Designing a minibinder against a Saccharibacteria ASCH domain

How does a small protein grip a surface crowded with charges? This site on an ASCH domain-containing protein from unclassified Candidatus Saccharibacteria mixes acidic and basic side chains with hydrophobic patches and exposed backbone. A binder must offer partners good enough to replace the water around those polar groups. All structures and binding outcomes here are computational predictions and have not been measured in a laboratory.

Target sequence: MLAYHEVSLDQLGSVLENGLRQGNRGSKGDDKMIVETDEYLDVRCPKHLKAQGVSRAKNIYAYIRSGDEIIDIVDGSRVSIEEFVERSRGGLLEISVDDRRCFVSDLDTYDALKAAIEGRVNRSELERLADSYWSKVKPVTESADYRRPELMITYDLSPIDLTRLS

Starting binder: MELFRGIDELRNYEEFRRLAERMSPEDSAELIDYRQDLFELADDNPGDERIQRKIEVAQKVLDIYAELRLEASRRSGGGSSSSSRR

Folding the sequences together gives this model.
Amino acid sequence: MLAYHEVSLDQLGSVLENGLRQGNRGSKGDDKMIVETDEYLDVRCPKHLKAQGVSRAKNIYAYIRSGDEIIDIVDGSRVSIEEFVERSRGGLLEISVDDRRCFVSDLDTYDALKAAIEGRVNRSELERLADSYWSKVKPVTESADYRRPELMITYDLSPIDLTRLS
Amino acid sequence: MELFRGIDELRNYEEFRRLAERMSPEDSAELIDYRQDLFELADDNPGDERIQRKIEVAQKVLDIYAELRLEASRRSGGGSSSSSRR
Repeated sequence: MLAYHEVSLDQLGSVLENGLRQGNRGSKGDDKMIVETDEYLDVRCPKHLKAQGVSRAKNIYAYIRSGDEIIDIVDGSRVSIEEFVERSRGGLLEISVDDRRCFVSDLDTYDALKAAIEGRVNRSELERLADSYWSKVKPVTESADYRRPELMITYDLSPIDLTRLS
Repeated sequence: MELFRGIDELRNYEEFRRLAERMSPEDSAELIDYRQDLFELADDNPGDERIQRKIEVAQKVLDIYAELRLEASRRSGGGSSSSSRR
């Protein structure tokens, strides 16, 4: 299946030569709350997902395609591939992925947990939010009608799987 | 929670960093849970300075831990796993 991944211009040459690897956060800015949230989730990852390589901290992420449109993770808007290329600030890659090794997650529940970790909610509410997130992680081959879906790729992509669009 | 015994006795960045360097991802998750438990205790015991100090140190240690993890990730090189987010 085809999906879409943004890479900074500084990383684009290396990614086109070496591919995309698990566990690399890249040169993106410092977001301590993403680190904390991902590790909080990974400690609580259900065994059946973990056994299939699911990990917030390690997986490669991509935008999901619906028809001829990309679902933007920022606001859930459907955007043509051409328009998404124009708006991209870095290299946009079209990636070929094995859908049997990919999952979809709900970014709304992820962001709710991240906001709760930043706030003063009690431990029980954090645990509930983490469980809610994981309950909505599904194989991409299953139907999921999320407002802000995110593709999780559980394996490394080689250069042959990548096509630069911008 | 043995790793966090006496956390309110830590005094400066070097001591906070020393604890953060010893932490695993599991320890980080436990410290978050501990801090959230401390928020409840603080609500039940307003003005307890020791509880407030524990919260303060826990937050500083978590911040340093996250910085260490980000630094380690940048040193590994290669592609980005989180570049699709804004």

The 86-residue binder meets the target through its second and third helices and a tail rich in glycine and serine. Each variant is made from the best design so far and compared with it.

1. Q: Binder Leu41, in the second helix, has no steady target contact, while Ser73, in the third, hydrogen-bonds to the backbone of target Arg25. What does L41A+S73R do? A: The calculation favors it, and both replacements carry forward. Binder Ala41 makes no steady contact, and Arg73 only grazes target Gly29 and Val35. In the tail, Arg85 gains salt bridges with target Glu6 and Asp72, while Gly77 and Gly78 lose hydrogen bonds to target Asn24. A repositioned tail may contribute, but neither replacement can be credited alone.

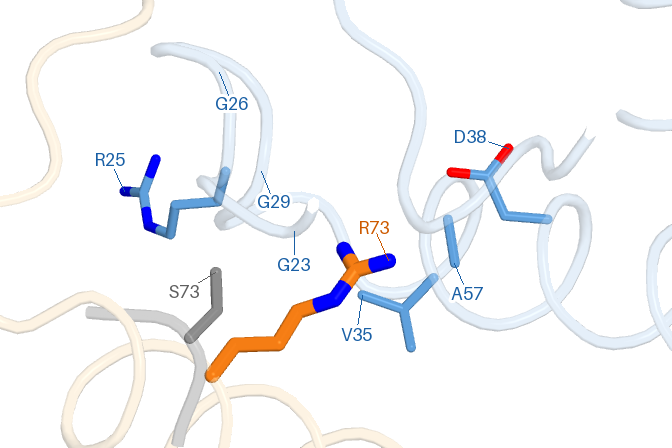
S73R near target Arg25, Gly29 and Val35, with the old side chain gray, the new one orange and target residues blue. Each close-up shows one of several predicted models, with close polar atoms joined by dashes; some don't hold up in repeat predictions, and the text doesn't count them.

2. Q: Binder Leu62, in the third helix, just brushes target Glu36. How does L62A fare? A: It is disfavored by the calculation, so leucine stays. Alanine brushes the same glutamate, and the local contacts do not explain the loss. Shortening the side chain may leave the helix less well supported.

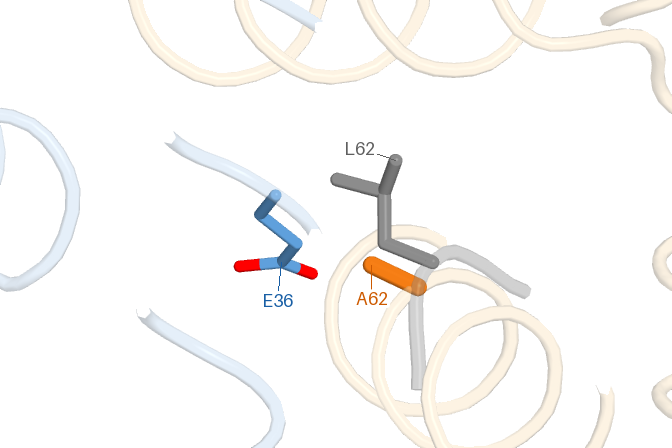
L62A beside target Glu36.

3. Q: In the second helix, binder Asp37 packs against target Arg123 and forms a salt bridge with it. What happens with D37E, which lengthens the acid? A: The calculation disfavors this variant, and it is dropped. Glutamate keeps both interactions, although binder Arg85 loses its bridge to target Asp72. The cause is unclear; perhaps aspartate already has the right reach and extra length only adds flexibility.

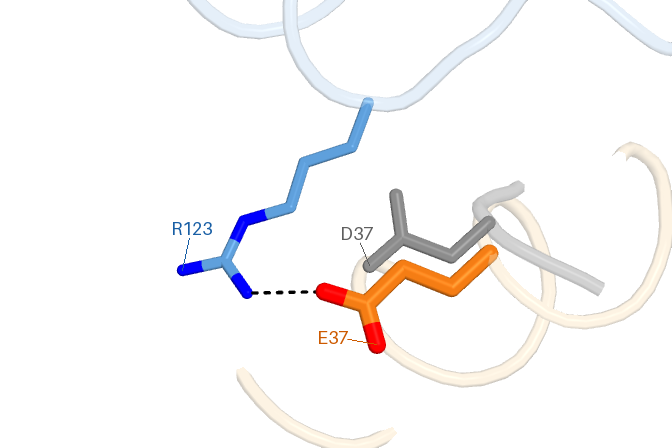
D37E beside target Arg123.

4. Q: Binder Asp44, also in the second helix, has no steady target contact. What is the effect of D44E? A: The calculation finds little difference, and aspartate is retained. Glutamate also lacks a steady partner, which probably explains the tolerance. Tail contacts shift without a net benefit.

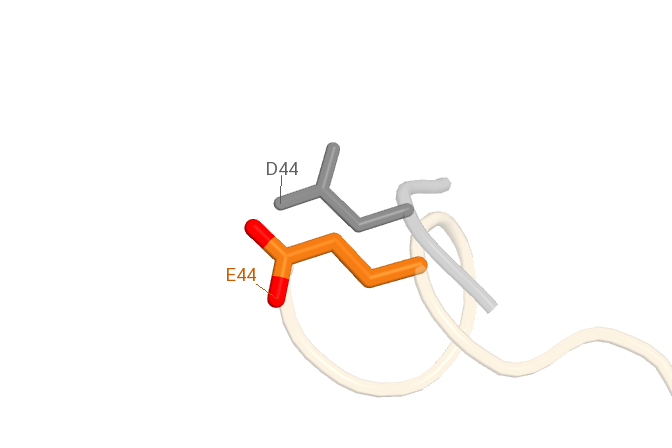
D44E, with no target residue close enough to be drawn.

5. Q: Binder Phe39, in the second helix, lies against target Arg120. What comes of adding a hydroxyl with F39Y? A: The variant is neither favored nor disfavored, so phenylalanine remains. Tyrosine packs against the same arginine and gains no hydrogen bond to the target. The ring they share likely supplies the useful contact.

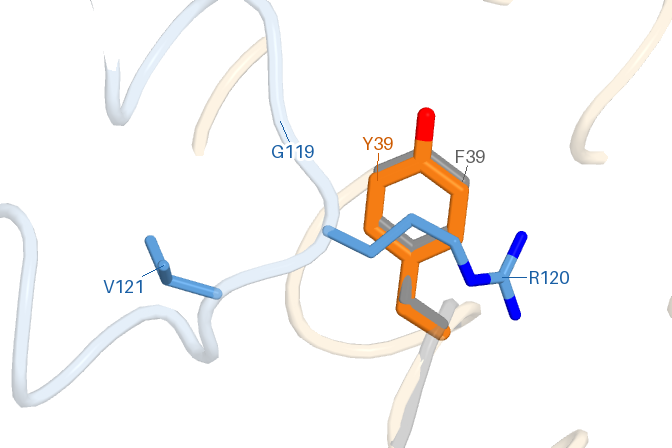
F39Y near target Gly119, Arg120 and Val121.

6. Q: Binder Leu62 still makes only glancing contact with target Glu36. How does L62K compare? A: This replacement is favored by the calculation and joins the best design so far. Lysine packs against target Glu36 and forms salt bridges with it and Glu118. Elsewhere, binder Ile32 gains packing with target Ile117. A long, positive side chain plausibly suits this acidic patch, where neither leucine nor alanine can pair with the charges.

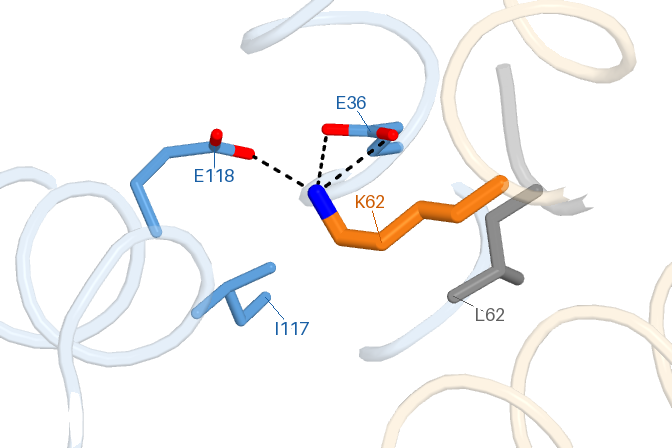
L62K near target Glu36, Ile117 and Glu118.

7. Q: Binder Gln36, in the second helix, hydrogen-bonds to the backbone of target Ala116, Gly119 and Val121 and packs against Asn122, Arg123 and Leu126. What does Q36Y do here? A: It is strongly disfavored by the calculation and discarded. Tyrosine touches more of the target, including Ile117 and Arg120, but loses the Val121 hydrogen bond and Asn122 packing. Binder Arg35 also loses its bond to target Gly119, and Asp37 its packing with target Arg123. The large ring may crowd the site and displace its neighbors: more contact need not mean a better fit.

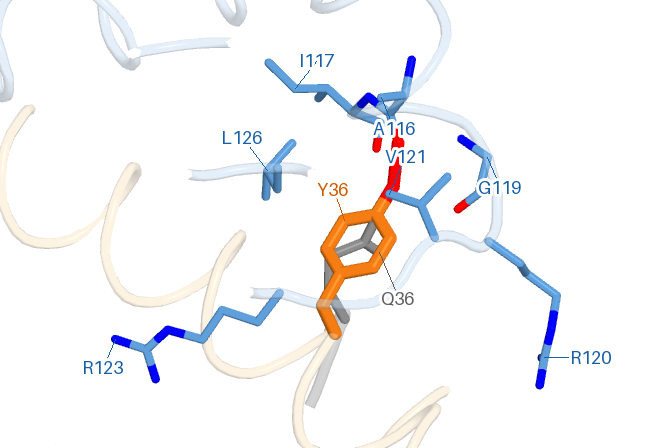
Q36Y among target Ala116, Ile117, Gly119, Arg120, Val121, Arg123 and Leu126.

8. Q: In the third helix, binder Tyr65 packs against and hydrogen-bonds to target Glu39, while Leu70 rests on target Asp30, Asp31, Lys32 and Val35. What follows from Y65R+L70S? A: The calculation rates it about level, and neither replacement is kept. Binder Arg65 forms a salt bridge with target Glu39. Binder Ser70 hydrogen-bonds to the backbone of target Asp30 but retains packing only with Lys32. New polar contacts may offset lost packing, though the separate effects are unknown.

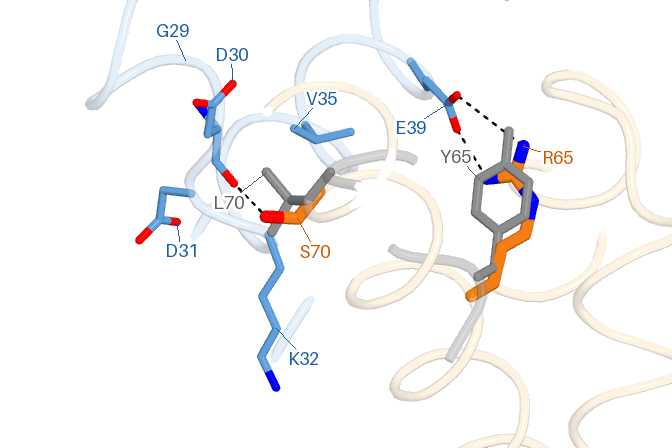
Y65R+L70S near target Asp30, Lys32, Val35 and Glu39.

9. Q: Binder Asp63, in the third helix, bridges to target Lys32 but lies near the like charges of Glu36 and Glu118. Binder Leu70 covers target Asp30 through Lys32, plus Val35. How does D63E+L70Y fare? A: Neither design is preferred, so the earlier one stands. Binder Glu63 has no steady target contact, while Tyr70 covers the same residues as leucine. Losing attraction and repulsion together may roughly balance.

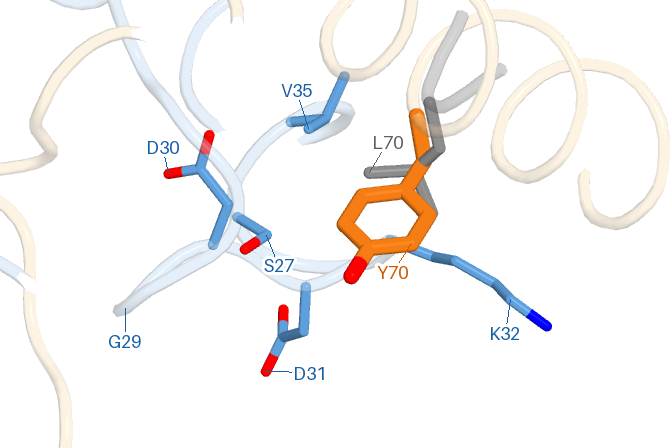
L70Y near target Asp30, Asp31, Lys32 and Val35.

10. Q: In the tail, the backbone of binder Ser81 hydrogen-bonds to target His5, and Arg85 packs against target Ile73. What does S81R+R85D change? A: The calculated result hardly moves, and the pair is set aside. Binder Arg81 just reaches target Ser27, and Asp85 has no steady partner. Tolerating such different side chains suggests that these tail contacts contribute little.

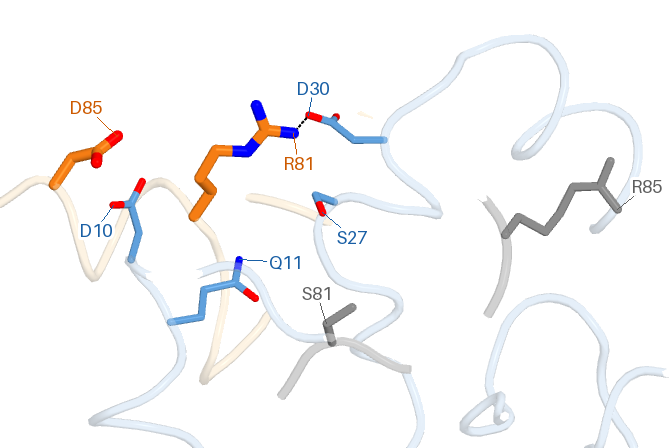
S81R+R85D with target Asp10, Gln11, Ser27 and Asp30, the old binder overlaid on the new pose.

11. Q: Binder Gln36 still bonds to the backbone of target Ala116, Gly119 and Val121 and lies against Asn122, Arg123 and Leu126. What happens with Q36H? A: The calculation favors histidine, which carries forward. It keeps the Val121 hydrogen bond and the existing packing, gives up the Ala116 and Gly119 bonds, and both bonds to the backbone of target Ile117 and packs against that residue. Its compact polar ring may fill the space without the crowding suspected for tyrosine. Binder Arg35 loses its bond to target Gly119 here too, so that loss alone is unlikely to explain the tyrosine result.

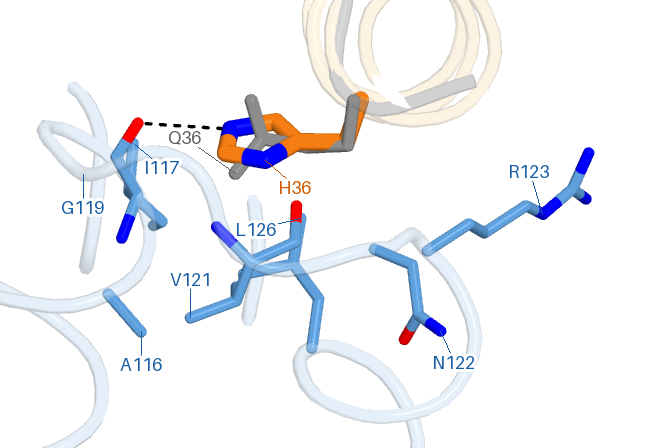
Q36H among target Ile117, Val121, Asn122, Arg123 and Leu126.

12. Q: Binder Ser28, in the second helix, has no steady target contact, and Arg73 now sits near the like charge of target Arg25. How does S28H+R73E compare? A: It comes out about even in the calculation and is not adopted. Binder His28 packs against target Glu36 and hydrogen-bonds to Glu39, while binder Glu73 forms a salt bridge with target Arg25. These contacts look helpful and do not explain the absence of a gain.

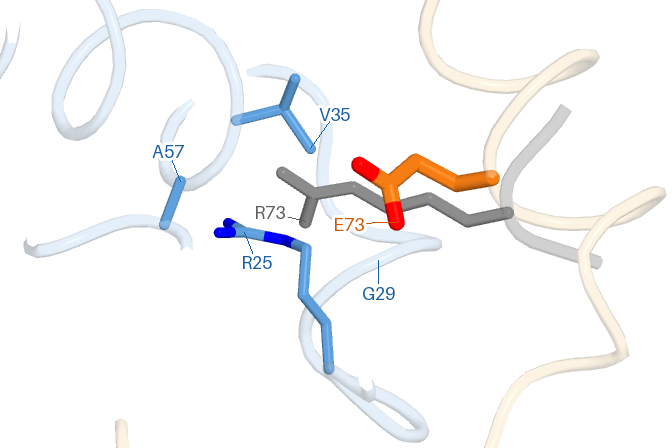
R73E near target Arg25, Gly29, Val35 and Ala57.

13. Q: Binder Ser81 now hydrogen-bonds with target His5 and Glu6 and packs against Gly26. What is the effect of S81G? A: The calculation is essentially indifferent, and serine stays. Glycine only skims those residues, again suggesting that this part of the tail is a weak anchor.

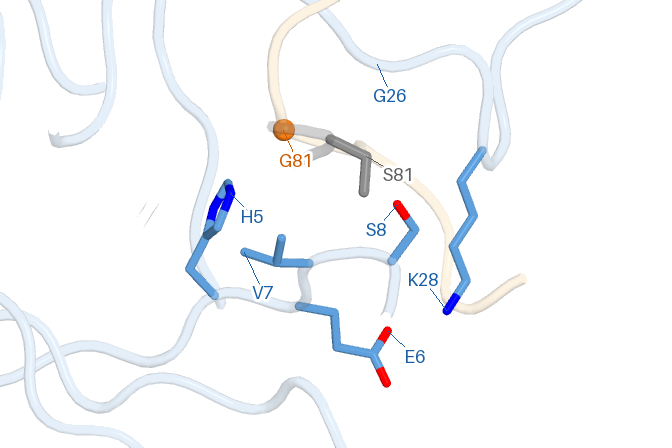
S81G near target His5, Glu6 and Gly26.

14. Q: Binder Arg35, in the second helix, hydrogen-bonds to the backbone of target Ile117. What does R35K do? A: No clear preference emerges, so arginine is retained. Lysine makes the same bond, probably because either long, basic side chain can donate to the backbone carbonyl.

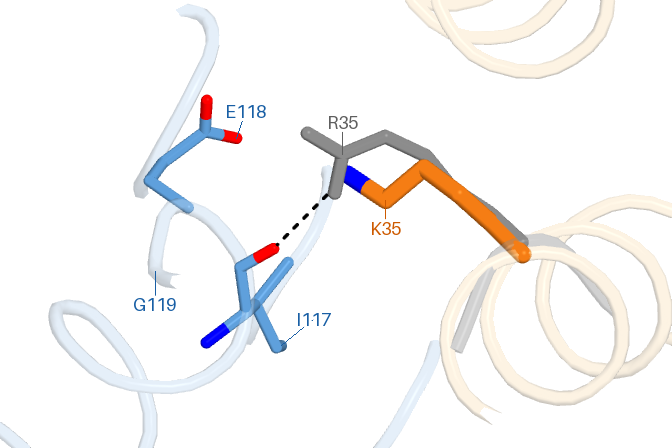
R35K near target Ile117, Glu118 and Gly119.

15. Q: In the tail, binder Arg85 packs against target Ile73 and Leu107. How does R85Y fare? A: It is neither favored nor disfavored by the calculation and is left out. Tyrosine keeps only the Ile73 contact, while binder Arg86 gains a salt bridge with target Asp111 and approaches the like charge of Arg148. The tail appears able to exchange contacts at little cost.

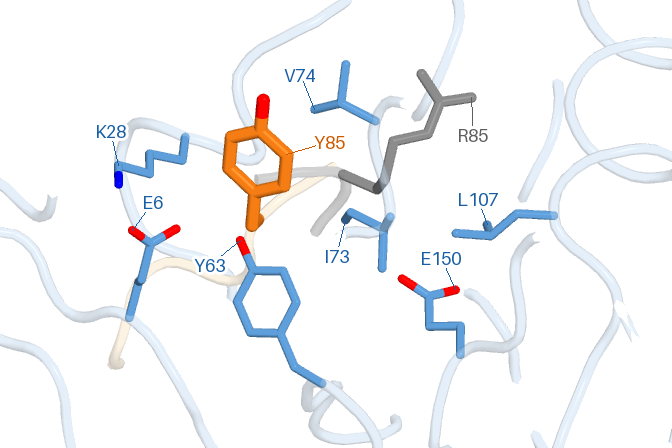
R85Y near target Ile73, Val74 and Leu107.

The best design overall is variant 11, which carries Q36H+L41A+L62K+S73R. The calculation strongly favors it over the starting binder and models its interface with confidence.

Final binder: MELFRGIDELRNYEEFRRLAERMSPEDSAELIDYRHDLFEAADDNPGDERIQRKIEVAQKVKDIYAELRLEARRRSGGGSSSSSRR

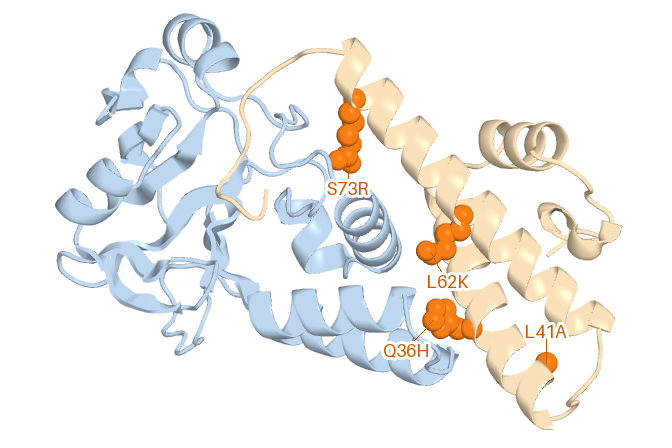
The final complex, with the target pale blue, the binder pale orange and side chains that differ from the start as orange spheres.

What does this target want? The predictions favor an interface carried by the two helices. At binder position 36, they favor a compact polar ring that bonds to the backbone of target Ile117 and Val121. At position 62, they favor lysine, within reach of target Glu36 and Glu118. Aspartate is preferred to glutamate at position 37, facing target Arg123. Either tested aromatic ring serves at position 39, as does arginine or lysine at 35.

The model also retains contacts never tested by replacement: binder Ala29 and Ile32 pack against target Tyr40, while binder Asp33 and Asp43 pair with target arginines. Along the third helix, Tyr65 and Arg69 engage target Glu39, and Leu70 covers target Lys32 and Val35, although variants altering 65 and 70 show some tolerance. Ala41 and Arg73 are favored together, with their individual value unresolved.

The predictions argue most strongly against bulky tyrosine at binder position 36, and also against trimming position 62 to alanine or lengthening the acid at 37. The tested tail replacements bring no predicted gain, and an added salt bridge does not by itself ensure stronger predicted binding.